Substitutions in a nanobody against mouse Stard4

StAR-related lipid transfer protein 4 (Stard4) is a sterol carrier, taken here from the mouse. The site considered below combines the N-terminal helix, part of a β-sheet and the neighbouring loops, and offers both hydrophobic and acidic side chains.

The target sequence is: ASISTKLQNTLIQYHSIKEDEWRVAKKVKDVTVWRKPSEEFNGYLYKAQGVMDDVVNNVIDHIRPGPWRLDWDRLMTSLDVLEHFEENCCVMRYTTAGQLLNIISPREFVDFSYTVGYEEGLLSCGVSVEWSETRPEFVRGYNHPCGWFCVPLKDSPSQSLLTGYIQTDLRGMIPQSAVDTAMASTLANFYSDLRKGLR

The starting nanobody sequence is: QVQLVESGGGLVQAGGSLRLSCAASGFTFKNNAMGWYRQAPGKQRELVAAITSSGSTTYGDSVKGRFTISRGNAKNTVYLQMNSLSVEDTAVYYCAGGWTFKWNSTYMVWFFYWGQGTQVTVSS

In silico complex, binder last:
């Protein structure tokens, strides 16, 4: 089976995890962030969910690799498509700003990205690749299987339900409490920043 | 455009040796995993050897101890040294390029780029 199919099936498995396995990590307005221990590394798998006031295709087009991501995502500081396979998959390199007064210094990720249909909506998912080239101004992180499900709301089809699954190994020597705070805050801010970008 | 071009195939007697080369262009060779596959008539394509960007290697069971994969990053070339060849090694050998993923605590190599192949024929 292709890596794309394996990645998709893993995200669908996460999307099927029963509600009682999750612990609430943060609530900000109508966005809830949950977490549970990751099976991929010594850390957490985060789930986030919130309603977007836009249709699925536009929401996902702002999340997947593309021209809009740097316009709205204040955490992401650069994005380069390194390899392009098909319209719906690529390998990209992106960087993030320092967080918590640079307790978490800027990070760099090299990810495989794949977008596919899911129910009446879309799934945009990814996972980091091994990449030996490094740059001294960044710490190389690793995204374990992750992704965003976006489906129309049944009672309001001009709106979408956006659900994300994120498990990022930030690497380096960071206090665990700082990691936990940064991950939960990053996900809540993702929603607020994306909402501003969609307007 | 990605290109992988194999060379070094040919006819060899059993017990002999061959060295295959694969020249790569159009992608970031030093950061990629590289590999060799082969396909004998009527059989599915099978892994012969793979090498990660960091130099770690993996071999198919039937070639372990006889074949050696290596890479020259300065020349964007991956090599396969094949020793103690037997008739069962007759196949088209394909160069492949891709990436290494860590998944479920296991490293996986996935290949996205393929060469046209080079014929290796071992006579008895």
């Amino acid at each position: 089976a292709s890596i794309s199919t394996k990645l998709q099936n893993t995200l669908i498995q996460y999307h099927s995890i029963k509600e009682d396995e999750w612990r609430v990590a943060k609530k900000v307005k109508d966005v809830t962030v949950w977490r549970k221990p990751s099976e991929e590394f010594n850390g957490y798998l985060y789930k986030a969910q919130g309603v977007m006031d836009d249709v699925v295709n536009n929401v996902i087009d702002h999340i997947r690799p593309g021209p809009w991501r740097l316009d709205w995502d204040r955490l992401m500081t650069s994005l380069d498509v390194l390899e392009h396979f098909e319209e719906n998959c690529c390998v990209m390199r992106y960087t993030t700003a320092g967080q918590l007064l640079n307790i978490i210094s800027p990070r760099e990720f090299v990810d495989f990205s794949y977008t596919v249909g899911y129910e009446e909506g879309l799934l945009s998912c990814g996972v980091s690749v091994e990449w030996s080239e490094t740059r001294p101004e960044f710490v190389r992180g690793y995204n374990h299987p992750c992704g965003w499900f976006c489906v129309p709301l049944k009672d309001s089809p001009s709106q979408s339900l956006l659900t994300g699954y994120i498990q990022t190994d930030l690497r380096g020597m960071i206090p665990q409490s700082a990691v936990d705070t940064a991950m939960a805050s990053t996900l809540a801010n993702f929603y607020s920043d994306l909402r501003k970008g969609l307007r | 455009q990605v290109q992988l071009v194999e060379s070094g195939g040919g006819l060899v007697q059993a017990g002999g040796s061959l060295r295959l080369s694969c020249a790569a262009s159009g992608f970031t060779f030093k950061n990629n995993a590289m590999g060799w596959y082969r396909q004998a008539p009527g059989k599915q394509r099978e892994l012969v050897a793979a090498i990660t960007s960091s130099g770690s290697t993996t071999y198919g069971d039937s070639v372990k101890g006889r074949f050696t994969i290596s890479r020259g990053n300065a020349k964007n070339t991956v090599y396969l040294q094949m020793n103690s060849l037997s008739v069962e090694d007759t196949a088209v050998y394909y160069c492949a390029g891709g990436w290494t993923f860590k998944w479920n605590s296991t490293y996986m190599v996935w290949f996205f780029y393929w060469g046209q192949g080079t014929q290796v024929t071992v006579s008895s």

All structures and effects on binding described here are computed, not measured. Residues are numbered sequentially along each chain, without an antibody numbering scheme. Each step alters the working design, meaning the best variant so far, and is judged against it.

The N31M variant is predicted to be about as able to bind the target as the starting design. In CDR1, Asn31 lies against target Trp131 and hydrogen-bonds to Ser132 and the backbone of Glu133. Methionine gives up these bonds but rests on both Trp131 and Glu133, which may compensate. Asn31 stays.

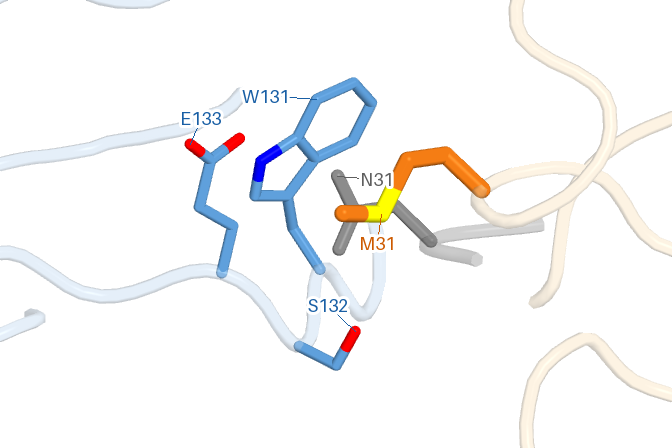
N31M beside target Trp131, Ser132 and Glu133, with the old side chain gray, the new one orange and target residues blue. Only one of the repeated predictions is pictured each time, with dashes for its possible hydrogen bonds; the discussion ignores those that don't recur across predictions.

N104G, in CDR3, is predicted to improve binding. The residue hydrogen-bonds to target Glu40 through its backbone, so the bond survives removal of the side chain. Glycine may let the loop bend with less strain, although the contacts offer no clear explanation. The substitution enters the working design.

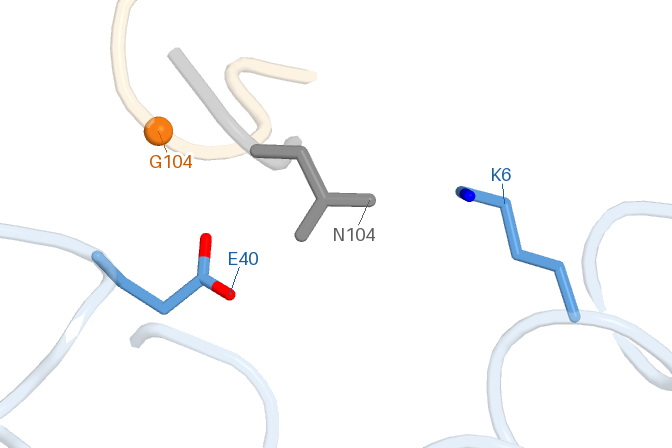
N104G with target Lys6 and Glu40.

Judged against the working design, W103Y is predicted to diminish binding greatly. Trp103 of CDR3 lies against Ile3, Lys6, Leu7 and Thr10 of the target helix and also reaches Val127 and Pro145. With tyrosine, the complex cannot be modelled reliably. The smaller, more polar ring presumably cannot fill this largely hydrophobic space, and tryptophan is retained.

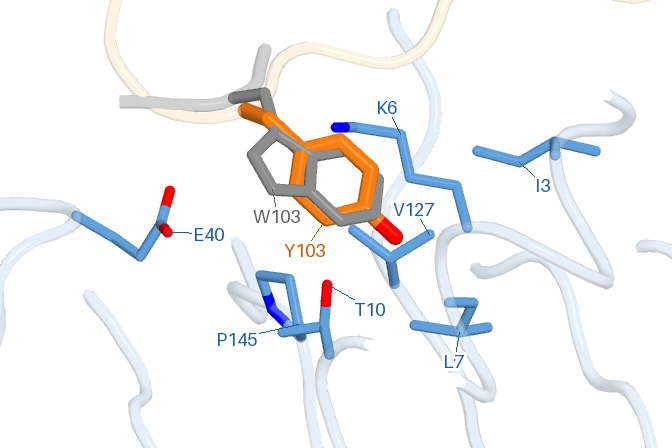
W103Y among target Ile3, Lys6, Leu7, Thr10, Val127 and Pro145.

If the binder undergoes W99H, its complex is expected to form much more readily. Trp99 of CDR3 covers target Glu83, Phe85, Val91, Val129 and Trp131. Histidine lets go of Phe85 and Val91 but forms a hydrogen bond to Glu83, as does binder Asn32. A compact polar ring seems to suit this carboxylate better than a bulky indole, and His99 is carried forward.

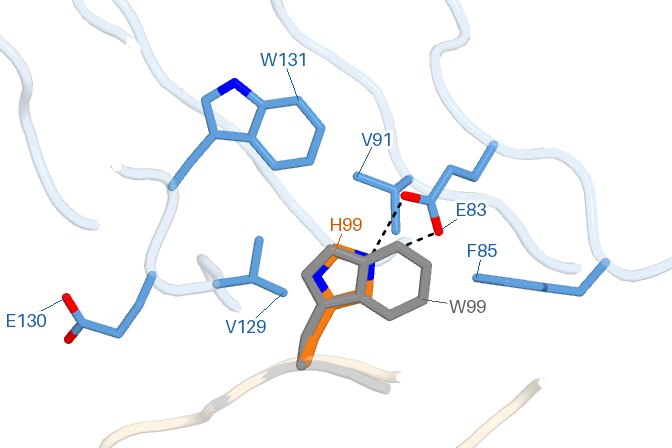
W99H with target Glu83, Phe85, Val91, Val129 and Trp131.

The S53H substitution is computed to leave binding essentially unchanged. Ser53, in CDR2, only grazes target Ser132, whereas histidine leans on both Glu130 and Ser132. Extra contact alone appears to be worth little on this polar loop, so serine remains.

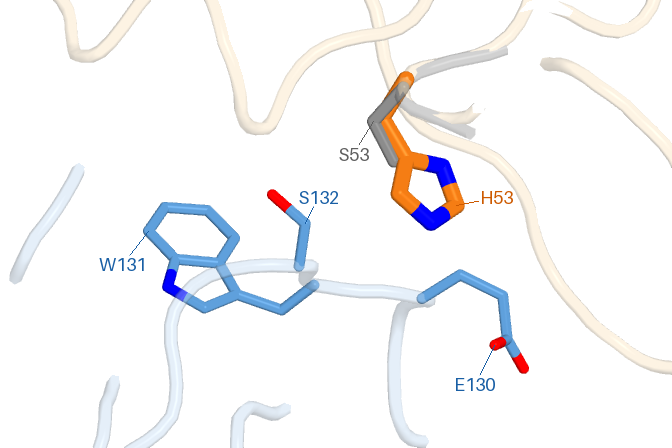
S53H beside target Glu130, Trp131 and Ser132.

K30Q is expected to make little or no difference to binding. Lysine and glutamine at this CDR1 position both hydrogen-bond to target Ser132 through the binder backbone, which may explain why the positive charge is dispensable. The working design keeps Lys30.

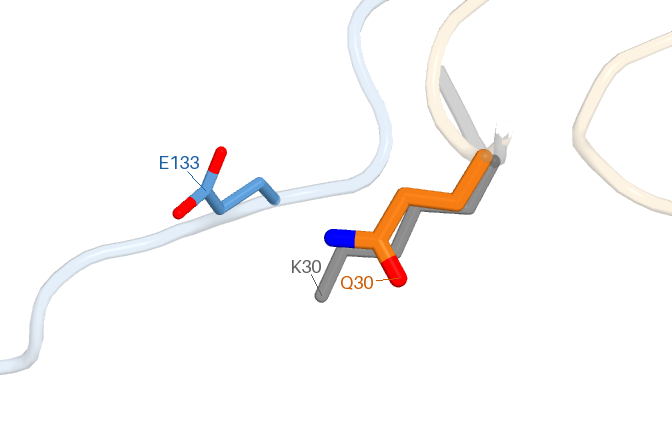
K30Q near target Glu133.

Compared with the working design, F112N confers much weaker predicted binding. The binder's Phe112, in CDR3, meets a hydrophobic cluster formed by Ile3, Phe85 and the target's own Phe112. Asparagine reaches only Phe85, and its amide is likely a poor match for nonpolar surroundings. New hydrogen bonds from binder Ser53 and Ser54 to target Glu130 apparently fail to compensate, and phenylalanine stays.

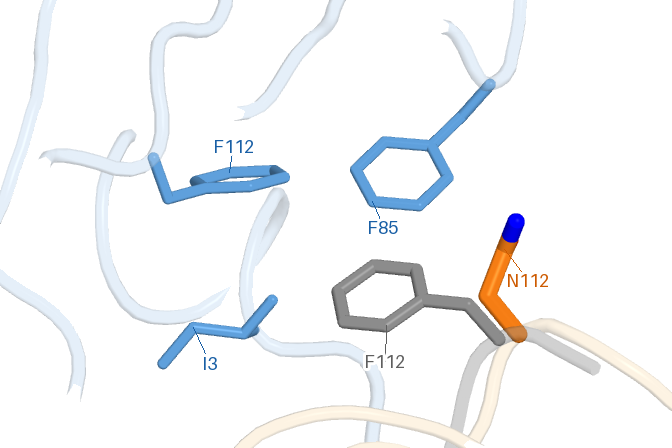
Binder substitution F112N with target Ile3, Phe85 and Phe112.

With S53N, the complex is expected to form more readily. Where serine merely brushes target Ser132, the longer asparagine makes a hydrogen bond to it. Since histidine adds contact here without benefit, the gain plausibly comes from a well-placed polar group. Asn53 joins the working design.

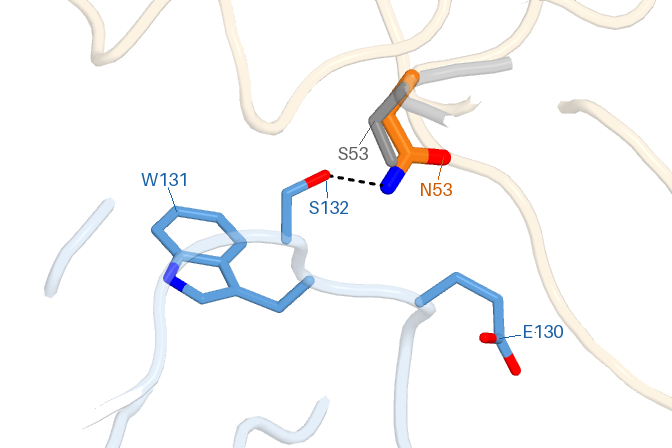
S53N beside target Glu130, Trp131 and Ser132.

The W110L variant is predicted to be far less able to bind. Trp110 of CDR3 covers target Ser2 and Ile3 at the start of the helix, while leucine touches only Ile3. Hydrogen bonds from binder Lys30 and Asn31 to target Ser132 and Glu133 also disappear, suggesting that the broad ring helps seat the whole nanobody. Tryptophan is kept.

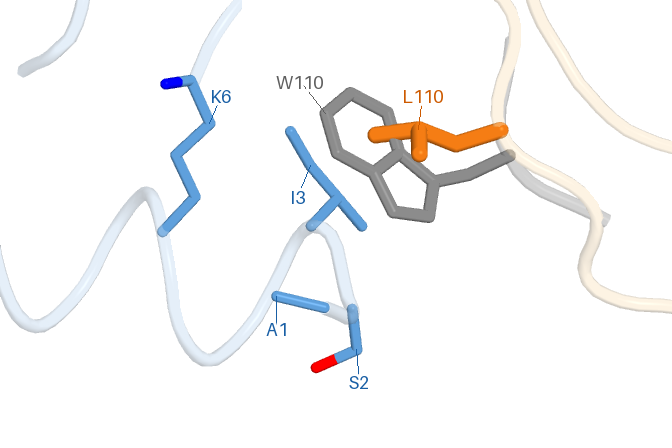
W110L with target Ala1, Ser2, Ile3 and Lys6.

G97Q is expected to impair binding slightly. Gly97, at the base of CDR3, has no lasting contact with the target, and glutamine scarcely reaches target Glu83. Meanwhile binder His99, Trp103 and Met108 lose their packing against target Glu83, Val127 and Lys6, respectively. The added bulk may disturb the loop while offering little in return, and the substitution is set aside.

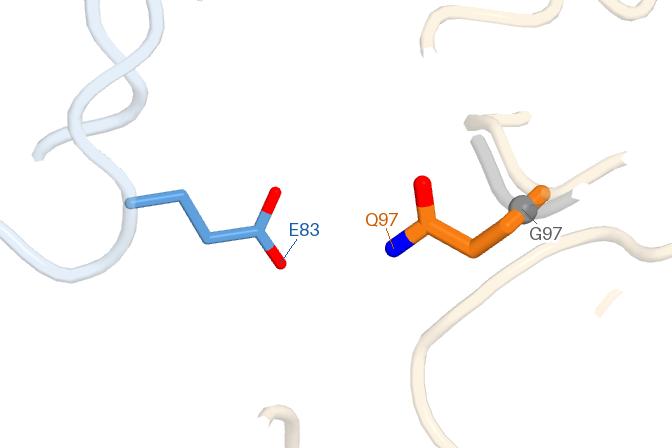
G97Q near target Glu83.

Judged against the working design, G97H confers diminished binding in the prediction. Unlike glycine, histidine comes near target Glu83, but it forms no bond there. Binder Tyr113 also loses its hold on Glu83 and bonds instead to the backbone of target His84. Again, bulk without a firm partner seems to unsettle the neighbours, and glycine remains.

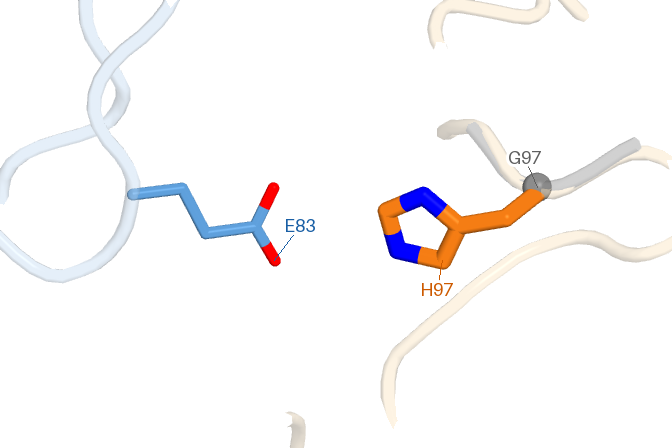
G97H near target Glu83.

If the binder undergoes N32H and K102Q together, its complex is expected to form about as readily as before. His32 preserves the hydrogen bond from Asn32 to target Glu83 and adds contact with Trp131. Gln102 keeps the lysine's backbone bond and packing with target Tyr142, while removing a positive charge close to target Arg171. Both changes look chemically reasonable, so the contacts do not explain the lack of gain. Their separate effects are unknown, and neither is adopted.

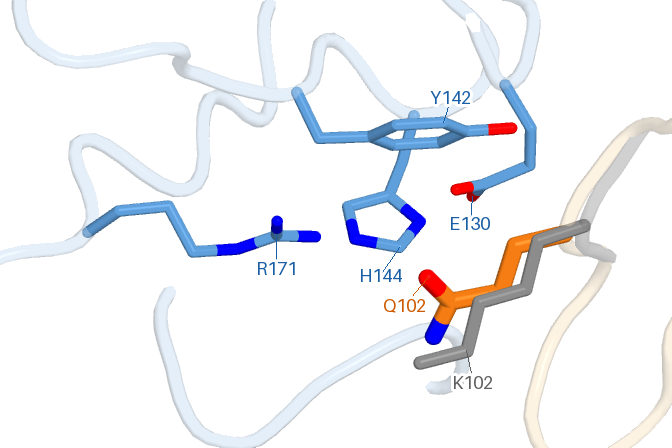
K102Q with target Glu130, Tyr142, His144 and Arg171.

The N31L variant is modelled as less able to bind. Leucine lies along target Trp131, Ser132 and Glu133 but cannot reproduce the hydrogen bonds of asparagine. Binder Lys30 and Asn53 also lose their bonds to Ser132. This wider loss may distinguish leucine from methionine, which was tolerated before Asn53 was present. Asn31 is retained.

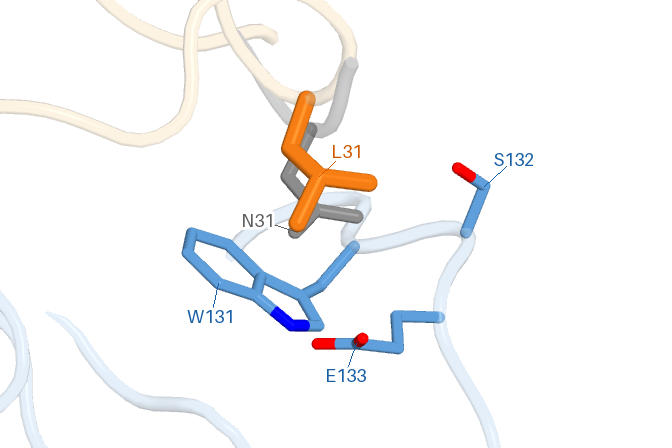
N31L beside target Trp131, Ser132 and Glu133.

G97R is predicted to improve binding. Arginine forms a salt bridge with target Glu83, which glycine, glutamine and histidine do not. Its neighbours adjust: binder Asn32 loses its bond to Glu83, binder Phe112 withdraws from target Ile3 and Phe112, and binder Trp110 gains contact with target Phe85. The charge pair seems to repay the cost of fitting in a large side chain, and Arg97 is carried forward.

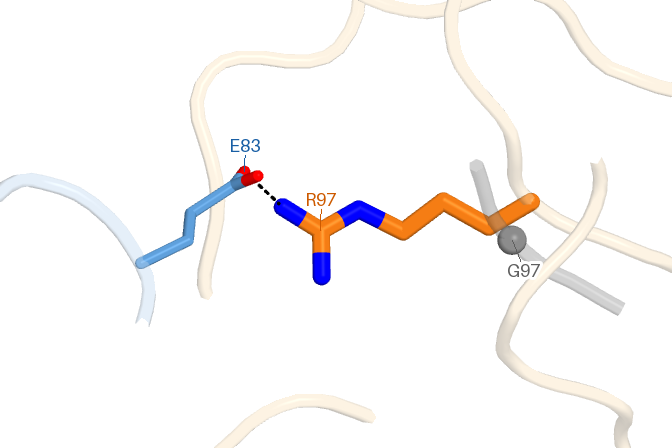
G97R near target Glu83.

Relative to the working design, N31T is predicted to weaken binding. Threonine still touches target Trp131 and Glu133 but makes none of asparagine's hydrogen bonds, and binder Lys30 and Asn53 again lose theirs to Ser132. Polarity alone appears insufficient, perhaps because this network needs the reach and shape of the amide. Asn31 stays.

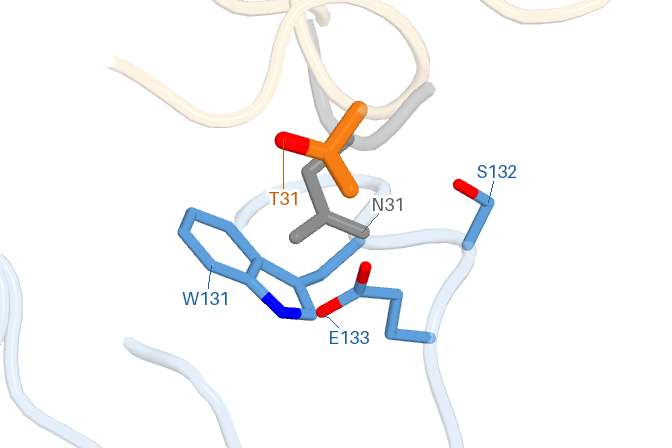
N31T beside target Trp131, Ser132 and Glu133.

The highest-ranked design of the series carries S53N, G97R, W99H and N104G, and is predicted to bind far better than the starting nanobody.

Its sequence is: QVQLVESGGGLVQAGGSLRLSCAASGFTFKNNAMGWYRQAPGKQRELVAAITNSGSTTYGDSVKGRFTISRGNAKNTVYLQMNSLSVEDTAVYYCARGHTFKWGSTYMVWFFYWGQGTQVTVSS

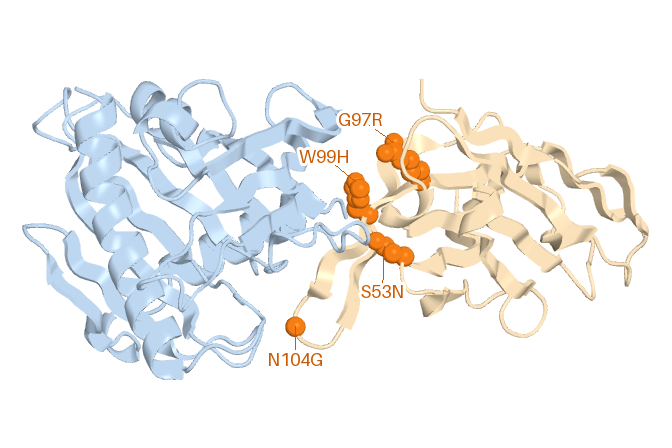
The whole complex, with the target pale blue, the binder pale orange and the side chains that differ from the start as orange spheres.

The predictions favor a binder that brings large aromatic side chains to the target's helix and adjoining hydrophobic strands. In CDR3, Trp103, Trp110 and Phe112 each fare far better than the smaller replacement tried, and Phe101, which was not varied, lies on the same surface. Around target Glu83 the preference turns polar, with arginine at binder position 97 for a salt bridge and histidine at 99 for a hydrogen bond. Along the target loop from Glu130 to Glu133, asparagines at binder positions 31 and 53 supply hydrogen bonds, while glycine suits position 104, where the backbone makes the contact. The changes to avoid, on these predictions, are shrinking the aromatics at 103, 110 and 112, adding bulk at 97 that cannot pair with Glu83, and breaking the hydrogen-bond network around target Ser132.